The surface covered by this nanobody was a mostly helical patch, with loops at its edges, on shikimate kinase from Roseburia intestinalis. All structures and binding outcomes described here were computed rather than measured.

Target sequence: MNKKIILATSCCGKSTAVKNCKLNCVDFDSTPYRTKDAGWKNQYVSELIKKIEEYDVVFASYYDEVAAKLSQLINEKDWELYIVIPKDDPLVEQMLIGRMTLRDTGNRYNRWVHRQIRQFSSLSDVERIKSFAPNAIIYQIDYDHPYIMSLPLYESLALQEDDVKDSVQQ

Starting nanobody: EVQLVESGGGLVQTGGSLRLSCTASGSNVNFIGMGWYRQVPGTQYELVAGIYVGGATEYEDSVKGRFTISRDNAKNTLYLQMNSLKPEDTGMYYCAGVLRSTLRLSWGQGTQVTVSS

Folding the sequences together gives this model.
Amino acid sequence: MNKKIILATSCCGKSTAVKNCKLNCVDFDSTPYRTKDAGWKNQYVSELIKKIEEYDVVFASYYDEVAAKLSQLINEKDWELYIVIPKDDPLVEQMLIGRMTLRDTGNRYNRWVHRQIRQFSSLSDVERIKSFAPNAIIYQIDYDHPYIMSLPLYESLALQEDDVKDSVQQ
Amino acid sequence: EVQLVESGGGLVQTGGSLRLSCTASGSNVNFIGMGWYRQVPGTQYELVAGIYVGGATEYEDSVKGRFTISRDNAKNTLYLQMNSLKPEDTGMYYCAGVLRSTLRLSWGQGTQVTVSS
């Protein structure tokens, strides 16, 4: 079974997805690394690669640089790279801003919320991401699929007895 | 300018049910997310349940399967159906909504829920 890496943007439900995952899954958060020098993303990628070898599925933070590096590497590995981003839709943006704001108890000038607003069009631009991560499979959060657990890719991560039986028999 | 008024709190026995309501009034009432918070004395507020534009919901782990958040857009009313209540659910419950215009929470005044043994 190929190793699976899922890079997800903020507030897409990574923690809940890991909690409900039936495989050997980990949530590898970038927060401990972000206080370092300009090269911190290289260190984050290096540690992420170790986690990929240790686990069946690794959920990690989305960054352009991380996605680009992993996309290059998966050509030489039995790895599958997935990227979860929002759909470029004002209503989806509102959904995510609402989610972030409720979780942060309404801090209007929360830097995280303001950064998300500034970056939304870039983070939701599939063609831009494909230009540097062409080997990734991209899924988008929308109203029908509001969290990672709602996406079709998650069905293979939450092993159900029927799903496993069908796969093995075929 | 926007006002949120909660109702439906009260005293209930363990295992009982309550339905909280929160009615919004004012001009240009357009929430991109709404939620119920609770505060146990001496603690910070915690988000018990949220509902977002598009209908997506989320719940605190301790209330999943027992509480249901819902919204009636025609009545500008947010609901929290609370079933199988436990003493640890006791607290002040607040309605809040994220206004599209300001990206800030507007808070209600709260309604007390007390669950007795």
């Amino acid at each position: 079974m190929n190793k699976k890496i899922i890079l997800a943007t903020s507030c897409c439900g990574k923690s809940t997805a890991v909690k409900n995952c039936k495989l050997n899954c980990v949530d590898f958060d970038s927060t401990p690394y972000r206080t370092k020098d300009a090269g911190w993303k290289n260190q984050y990628v290096s540690e992420l690669i170790k986690k990929i070898e240790e686990y069946d599925v690794v959920f990690a933070s989305y960054y352009d640089e991380v996605a680009a590096k992993l996309s290059q590497l998966i050509n030489e590995k039995d790895w599958e790279l997935y990227i979860v981003i929002p759909k470029d839709d004002p209503l989806v943006e509102q959904m995510l801003i609402g989610r972030m704001t409720l979780r942060d108890t309404g801090n209007r000038y929360n830097r995280w919320v303001h950064r998300q607003i500034r970056q939304f069009s870039s983070l939701s631009d599939v063609e831009r991401i494909k230009s540097f991560a062409p080997n990734a499979i991209i899924y988008q959060i929308d109203y029908d699929h509001p969290y990672i657990m709602s996406l079709p890719l998650y069905e293979s991560l939450a092993l159900q007895e029927d799903d496993v039986k069908d796969s093995v028999q075929q | 300018e926007v006002q949120l008024v909660e109702s439906g709190g009260g005293l209930v026995q363990t295992g009982g049910s309550l339905r909280l309501s929160c009615t919004a009034s004012g001009s240009n009432v357009n929430f991109i997310g709404m939620g119920w918070y609770r505060q146990v004395p001496g603690t910070q507020y915690e988000l018990v349940a949220g509902i977002y534009v598009g209908g997506a919901t989320e719940y605190e782990d301790s209330v999943k399967g027992r509480f249901t958040i819902s919204r009636d857009n025609a009545k500008n009313t947010l609901y929290l159906q609370m079933n199988s209540l436990k003493p640890e659910d006791t607290g002040m419950y607040y309605c809040a909504g994220v206004l599209r215009s300001t990206l800030r929470l507007s808070w209600g005044q709260g309604t007390q829920v007390t669950v007795s043994s």

Numbering runs sequentially along each chain, without an antibody scheme. At the start, binder Y37, L47, Y52 and V98 surrounded target L102, while binder I32 lay against Q94, I97 and G98 on the same target helix. CDR2 reached the target loop carrying P146 and Y147.

The first trial was R104S in CDR3, where the binder's arginine sat near another positive charge, target R108. The modelled interaction was essentially unchanged, so the starting design remained the current lead. Serine only grazed target T101 and R108, and binder L105 lost contact with target G106. Any repulsion between the arginines had probably cost little.

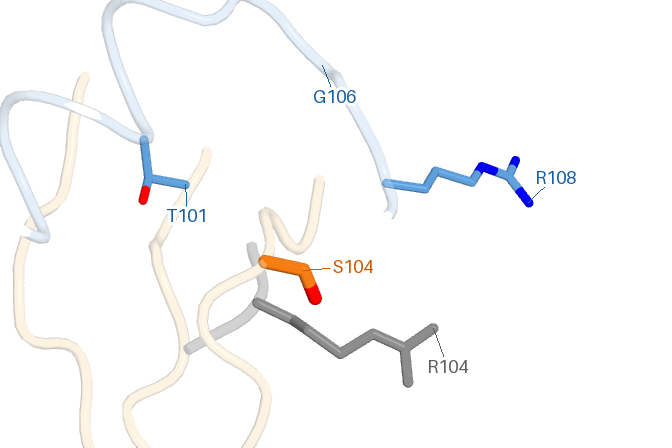
R104S near target T101, G106 and R108, with the old side chain in gray, the new one in orange and target residues in blue. Here and below, any dashes link polar atoms that lie close in one sampled model; the description keeps to bonds found in a majority of the models.

Next, L105F replaced a binder leucine that rested on target T105 and G106. The modelled interaction became much weaker. The nanobody could not be placed reliably, so there were no new contacts to inspect, but a rigid ring may have been too bulky here.

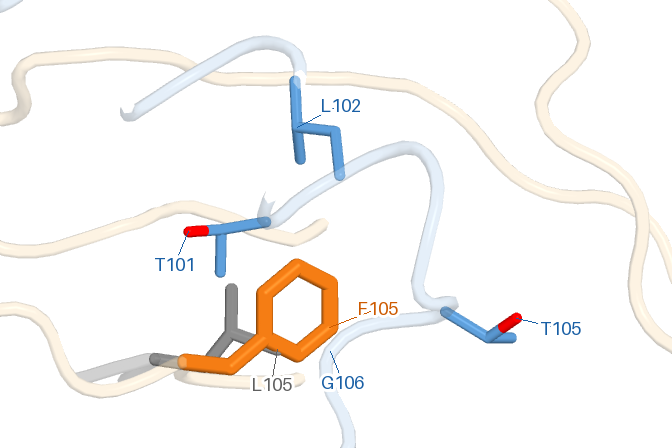
L105F with target T101, L102, T105 and G106.

E58D shortened a CDR2 glutamate that formed a salt bridge with target R103 and a hydrogen bond with target Y147. This strengthened the modelled interaction, and the variant became the current lead. Aspartate merely brushed Y147, while binder A56 gained contact with that tyrosine and binder V53 shifted from target Q94 and M95 to Y143. CDR2 may have settled differently, though the contacts did not clearly explain the gain.

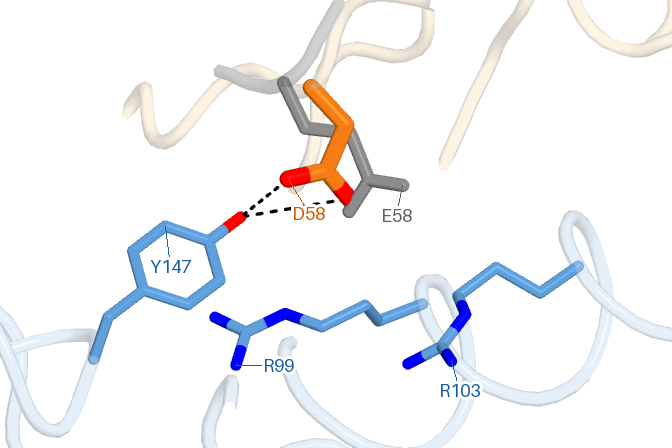
E58D with target R99, R103 and Y147.

Y52F removed the hydroxyl from a CDR2 tyrosine lying across target G98, R99 and L102. The modelled interaction got weaker. Phenylalanine touched the same residues, so whatever the hydroxyl contributed was not apparent from the contacts.

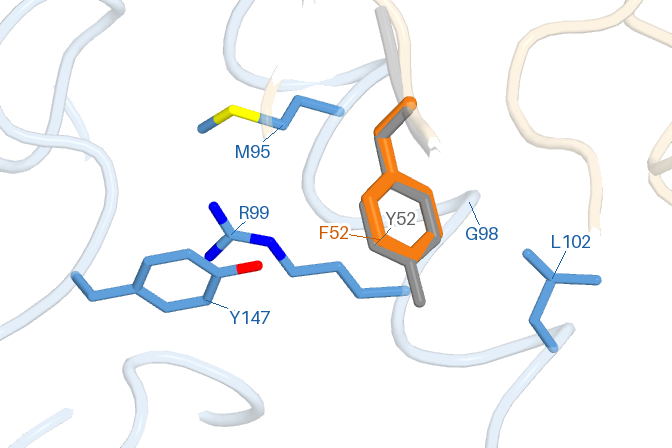
Y52F with target M95, G98, R99, L102 and Y147.

A56S added a hydroxyl to the CDR2 alanine that touched target P146 and Y147. The result was a stronger modelled interaction, and the change was kept. Serine stayed against P146, and this design had hydrogen bonds from binder D58 to target Y147 and from binder R100 to target Q94. A small polar residue plausibly suited this edge of the interface.

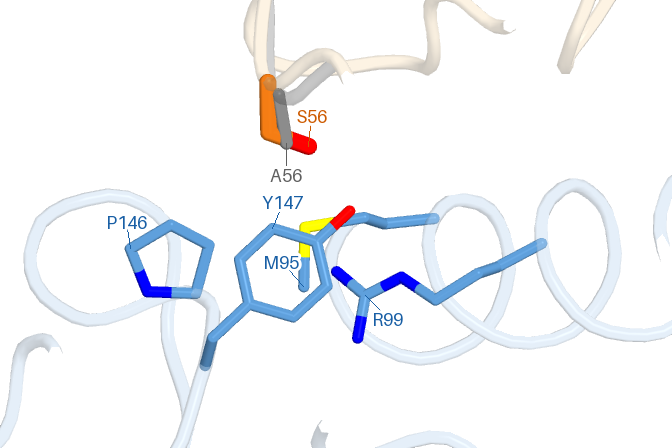
A56S with target M95, R99, P146 and Y147.

Y52F was then tried with S56 in place, the tyrosine still lying on target G98, R99 and L102. Again the modelled interaction weakened. The ring kept its contacts, but the hydrogen bonds from binder D58 and R100 disappeared, suggesting that the hydroxyl helped indirectly to maintain the interface geometry.

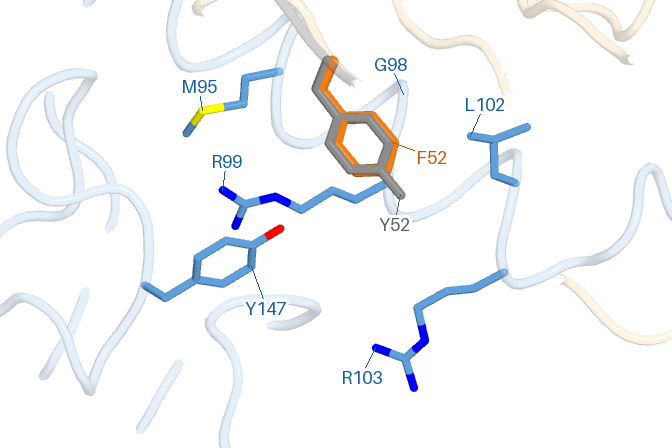
Y52F with target M95, G98, R99, L102, R103 and Y147.

G50I put a branched side chain on a CDR2 glycine that lightly touched target L102. The modelled interaction was far weaker, and no dependable binding arrangement emerged. Glycine has no side chain, and the space it left was probably needed for the target's leucine.

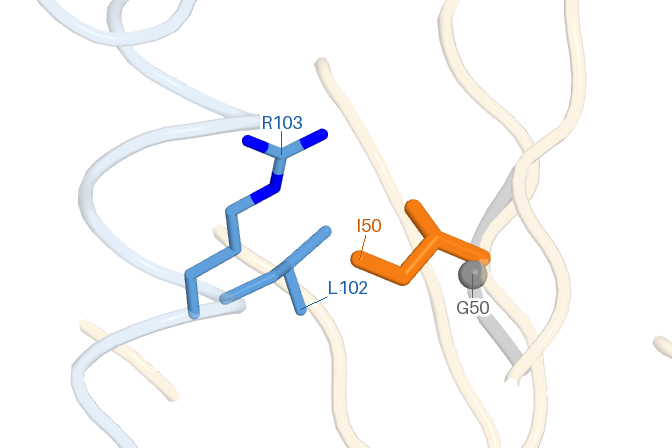
G50I with target L102 and R103.

In CDR1, G33D changed another glycine in glancing contact with target L102. It weakened the modelled interaction greatly and left the nanobody's placement uncertain. Aspartate would have brought both bulk and a charge beside a hydrophobic residue, and either could have been responsible.

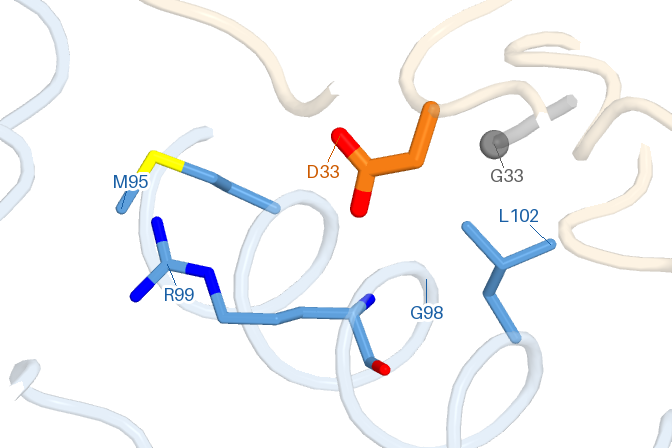
G33D with target M95, G98, R99 and L102.

R104K exchanged one positive side chain for another, where the binder's arginine now leaned on target Y109. The modelled interaction held about level, and arginine stayed. Lysine made no consistent target contact, which suggested that touching Y109 was worth little.

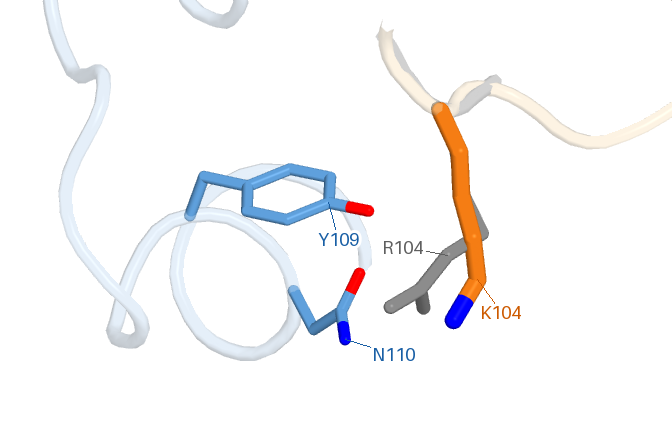
R104K with target Y109 and N110.

G50T placed threonine at the CDR2 glycine that skimmed target L102. A much weaker modelled interaction followed. Threonine did pack against L102, but binder D58 and R100 lost their hydrogen bonds, Y52 picked up target M95, and V53 moved from target Y143 to Q94 and M95. The added bulk seemed to have pushed the partners out of alignment.

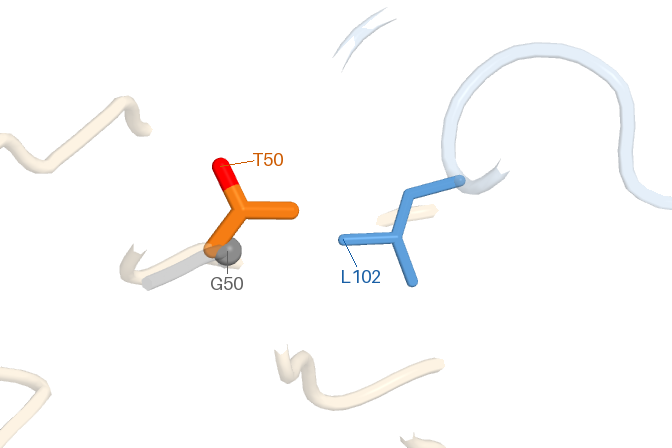
G50T with target L102.

One trial combined N30D, V53I and L103Y. Binder N30 had no persistent target contact, V53 touched target Y143, and L103 in CDR3 only grazed target I97, T101, Y109 and I117. The modelled interaction grew stronger, and all three changes entered the current lead. D30 still made no steady contact, I53 lay on target Q94 and M95, and Y103 settled against target I97, V113 and I117. The larger ring may have covered that hydrophobic patch better, but this trial could not separate the changes.

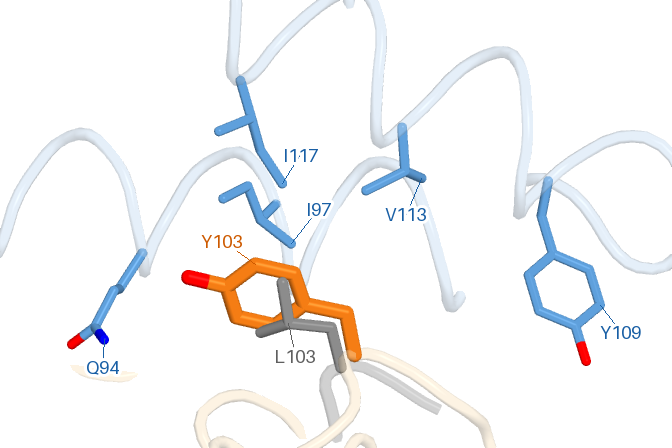
L103Y with target Q94, I97, Y109, V113 and I117.

G35L enlarged a CDR1 glycine that just reached target L102. The modelled interaction weakened sharply. No trustworthy placement was found, and crowding around the target's leucine was the likely cause.

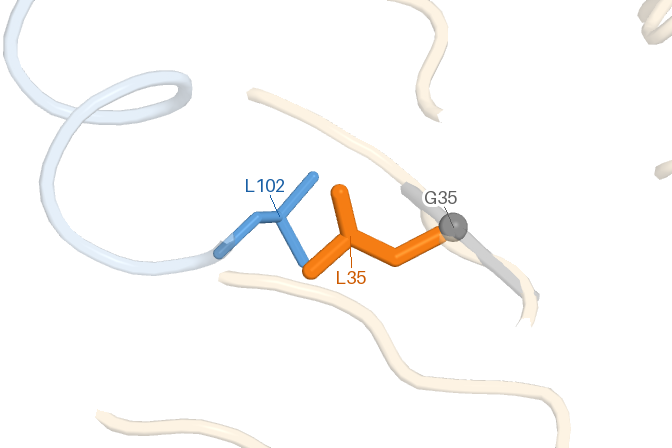
G35L, laid onto the earlier design's pose, with target L102.

L105T altered the CDR3 leucine, which by then rested on target T101. There was little difference in the modelled interaction, so leucine was retained. Threonine touched target G106 instead, and binder Y103 lost contact with target V113. The position apparently accepted a smaller residue more readily than the earlier phenylalanine.

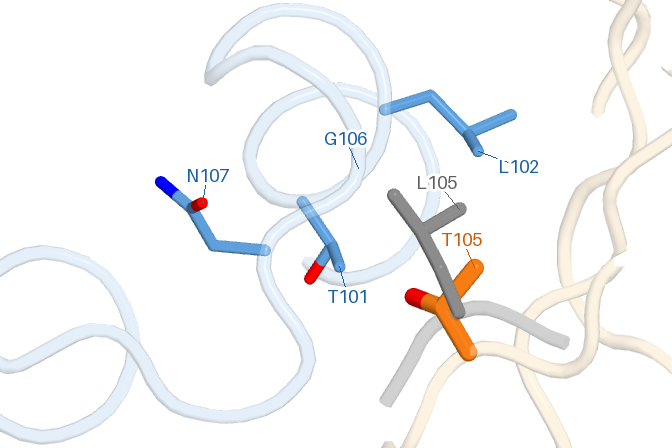
L105T with target T101, L102, G106 and N107.

R104K came up again, with the binder's arginine now only brushing target Y109. The modelled interaction stayed about the same, and the change was not kept. This time lysine packed against Y109, another sign that this contact mattered little.

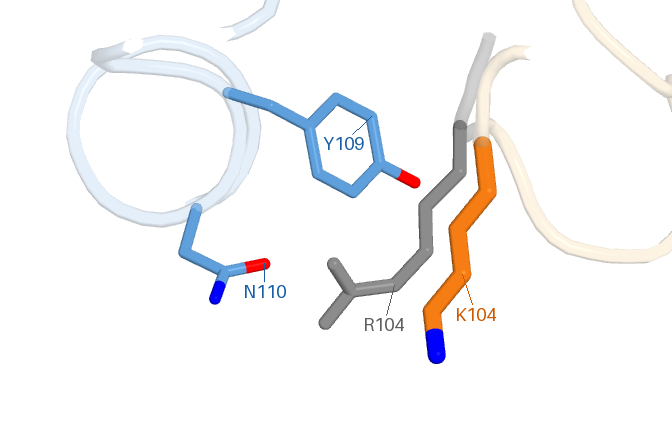
R104K with target Y109 and N110.

G35T introduced threonine at the CDR1 glycine bordering target L102. The modelled interaction came out far weaker. Threonine made contact with L102, but binder L47 lost its own, and a backbone hydrogen bond between binder T57 and target Y147 vanished. As at binder position 50, filling the space appeared to displace other contacts.

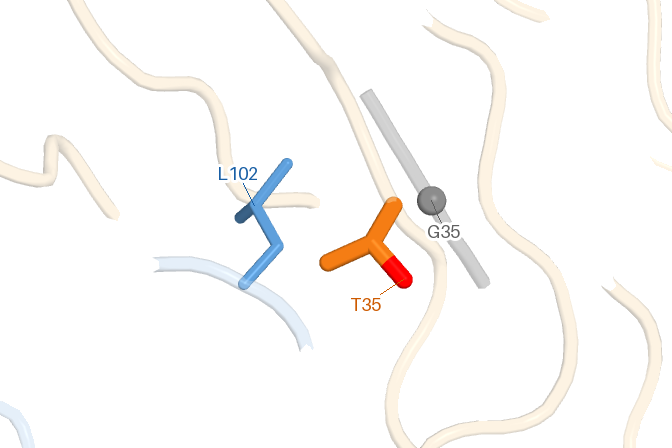
G35T with target L102.

V98N swapped in a polar amide for the CDR3 valine that sat against target G98, T101 and L102. This made the modelled interaction weaker. Asparagine touched and hydrogen-bonded to T101 but gave up G98 and L102, while binder L105 gained target G106. The new bond probably did not repay the lost hydrophobic packing.

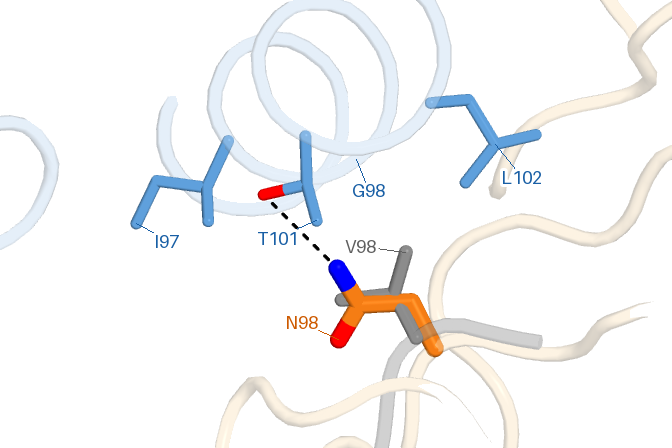
V98N with target I97, G98, T101 and L102.

I53V reversed one part of the triple change, at a binder isoleucine touching target Q94 and M95. The modelled interaction hardly moved, and isoleucine stayed. Valine kept both contacts and added target Y143. The earlier gain therefore probably came from the other changes, with L103Y the likelier source given its contacts, although it was never separated from N30D.

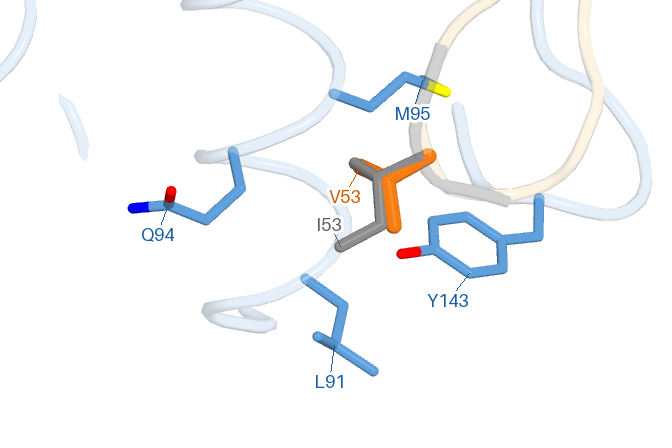
I53V with target L91, Q94, M95 and Y143.

S56F put an aromatic ring where the binder's serine met target P146. The modelled interaction got much weaker. Phenylalanine still touched P146, but binder I53 lost target M95 and binder T57 lost its backbone hydrogen bond to target Y147. The ring likely wedged CDR2 away from the surface.

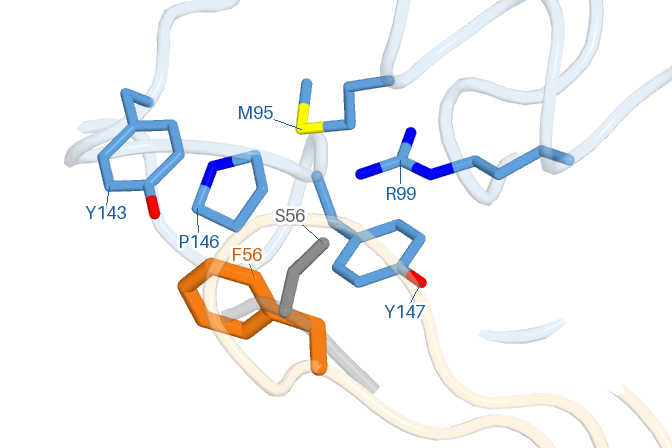
S56F with target M95, R99, Y143, P146 and Y147.

The best design overall carried N30D, V53I, A56S, E58D and L103Y. Its modelled interaction was much stronger than that of the starting nanobody, and its interface was predicted with moderate confidence.

Final nanobody: EVQLVESGGGLVQTGGSLRLSCTASGSNVDFIGMGWYRQVPGTQYELVAGIYIGGSTDYEDSVKGRFTISRDNAKNTLYLQMNSLKPEDTGMYYCAGVLRSTYRLSWGQGTQVTVSS

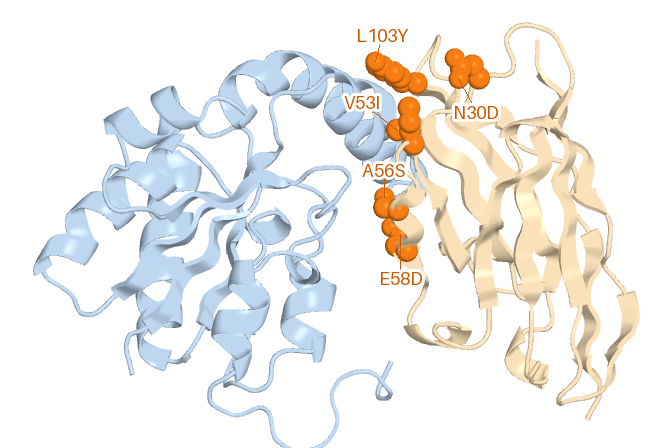
The whole final complex, with the target in pale blue, the binder in pale orange and the side chains that differ from the start as orange spheres.

Taken together, the predictions favored a binder that enclosed target L102 while leaving it room. Binder Y37, L47, Y52 and V98 supplied the aromatic and aliphatic walls, with Y37 also hydrogen-bonding to the leucine's backbone, and glycines at 33, 35 and 50 appeared to keep the space open. Tyrosine was preferred to phenylalanine at 52, and valine to asparagine at 98.

Around that center, they favored a small polar serine at binder 56 and aspartate at 58, which in the final model formed a salt bridge with target R103 and a hydrogen bond with target Y147. Tyrosine at binder 103 probably suited the target's I97, V113 and I117 patch. Binder 53 accepted valine or isoleucine, and 104 tolerated serine or lysine. The changes to avoid, by these predictions, were side chains on the three glycines, large rings at binder 56 or 105, and trading hydrophobic contact with target L102 for a hydrogen bond.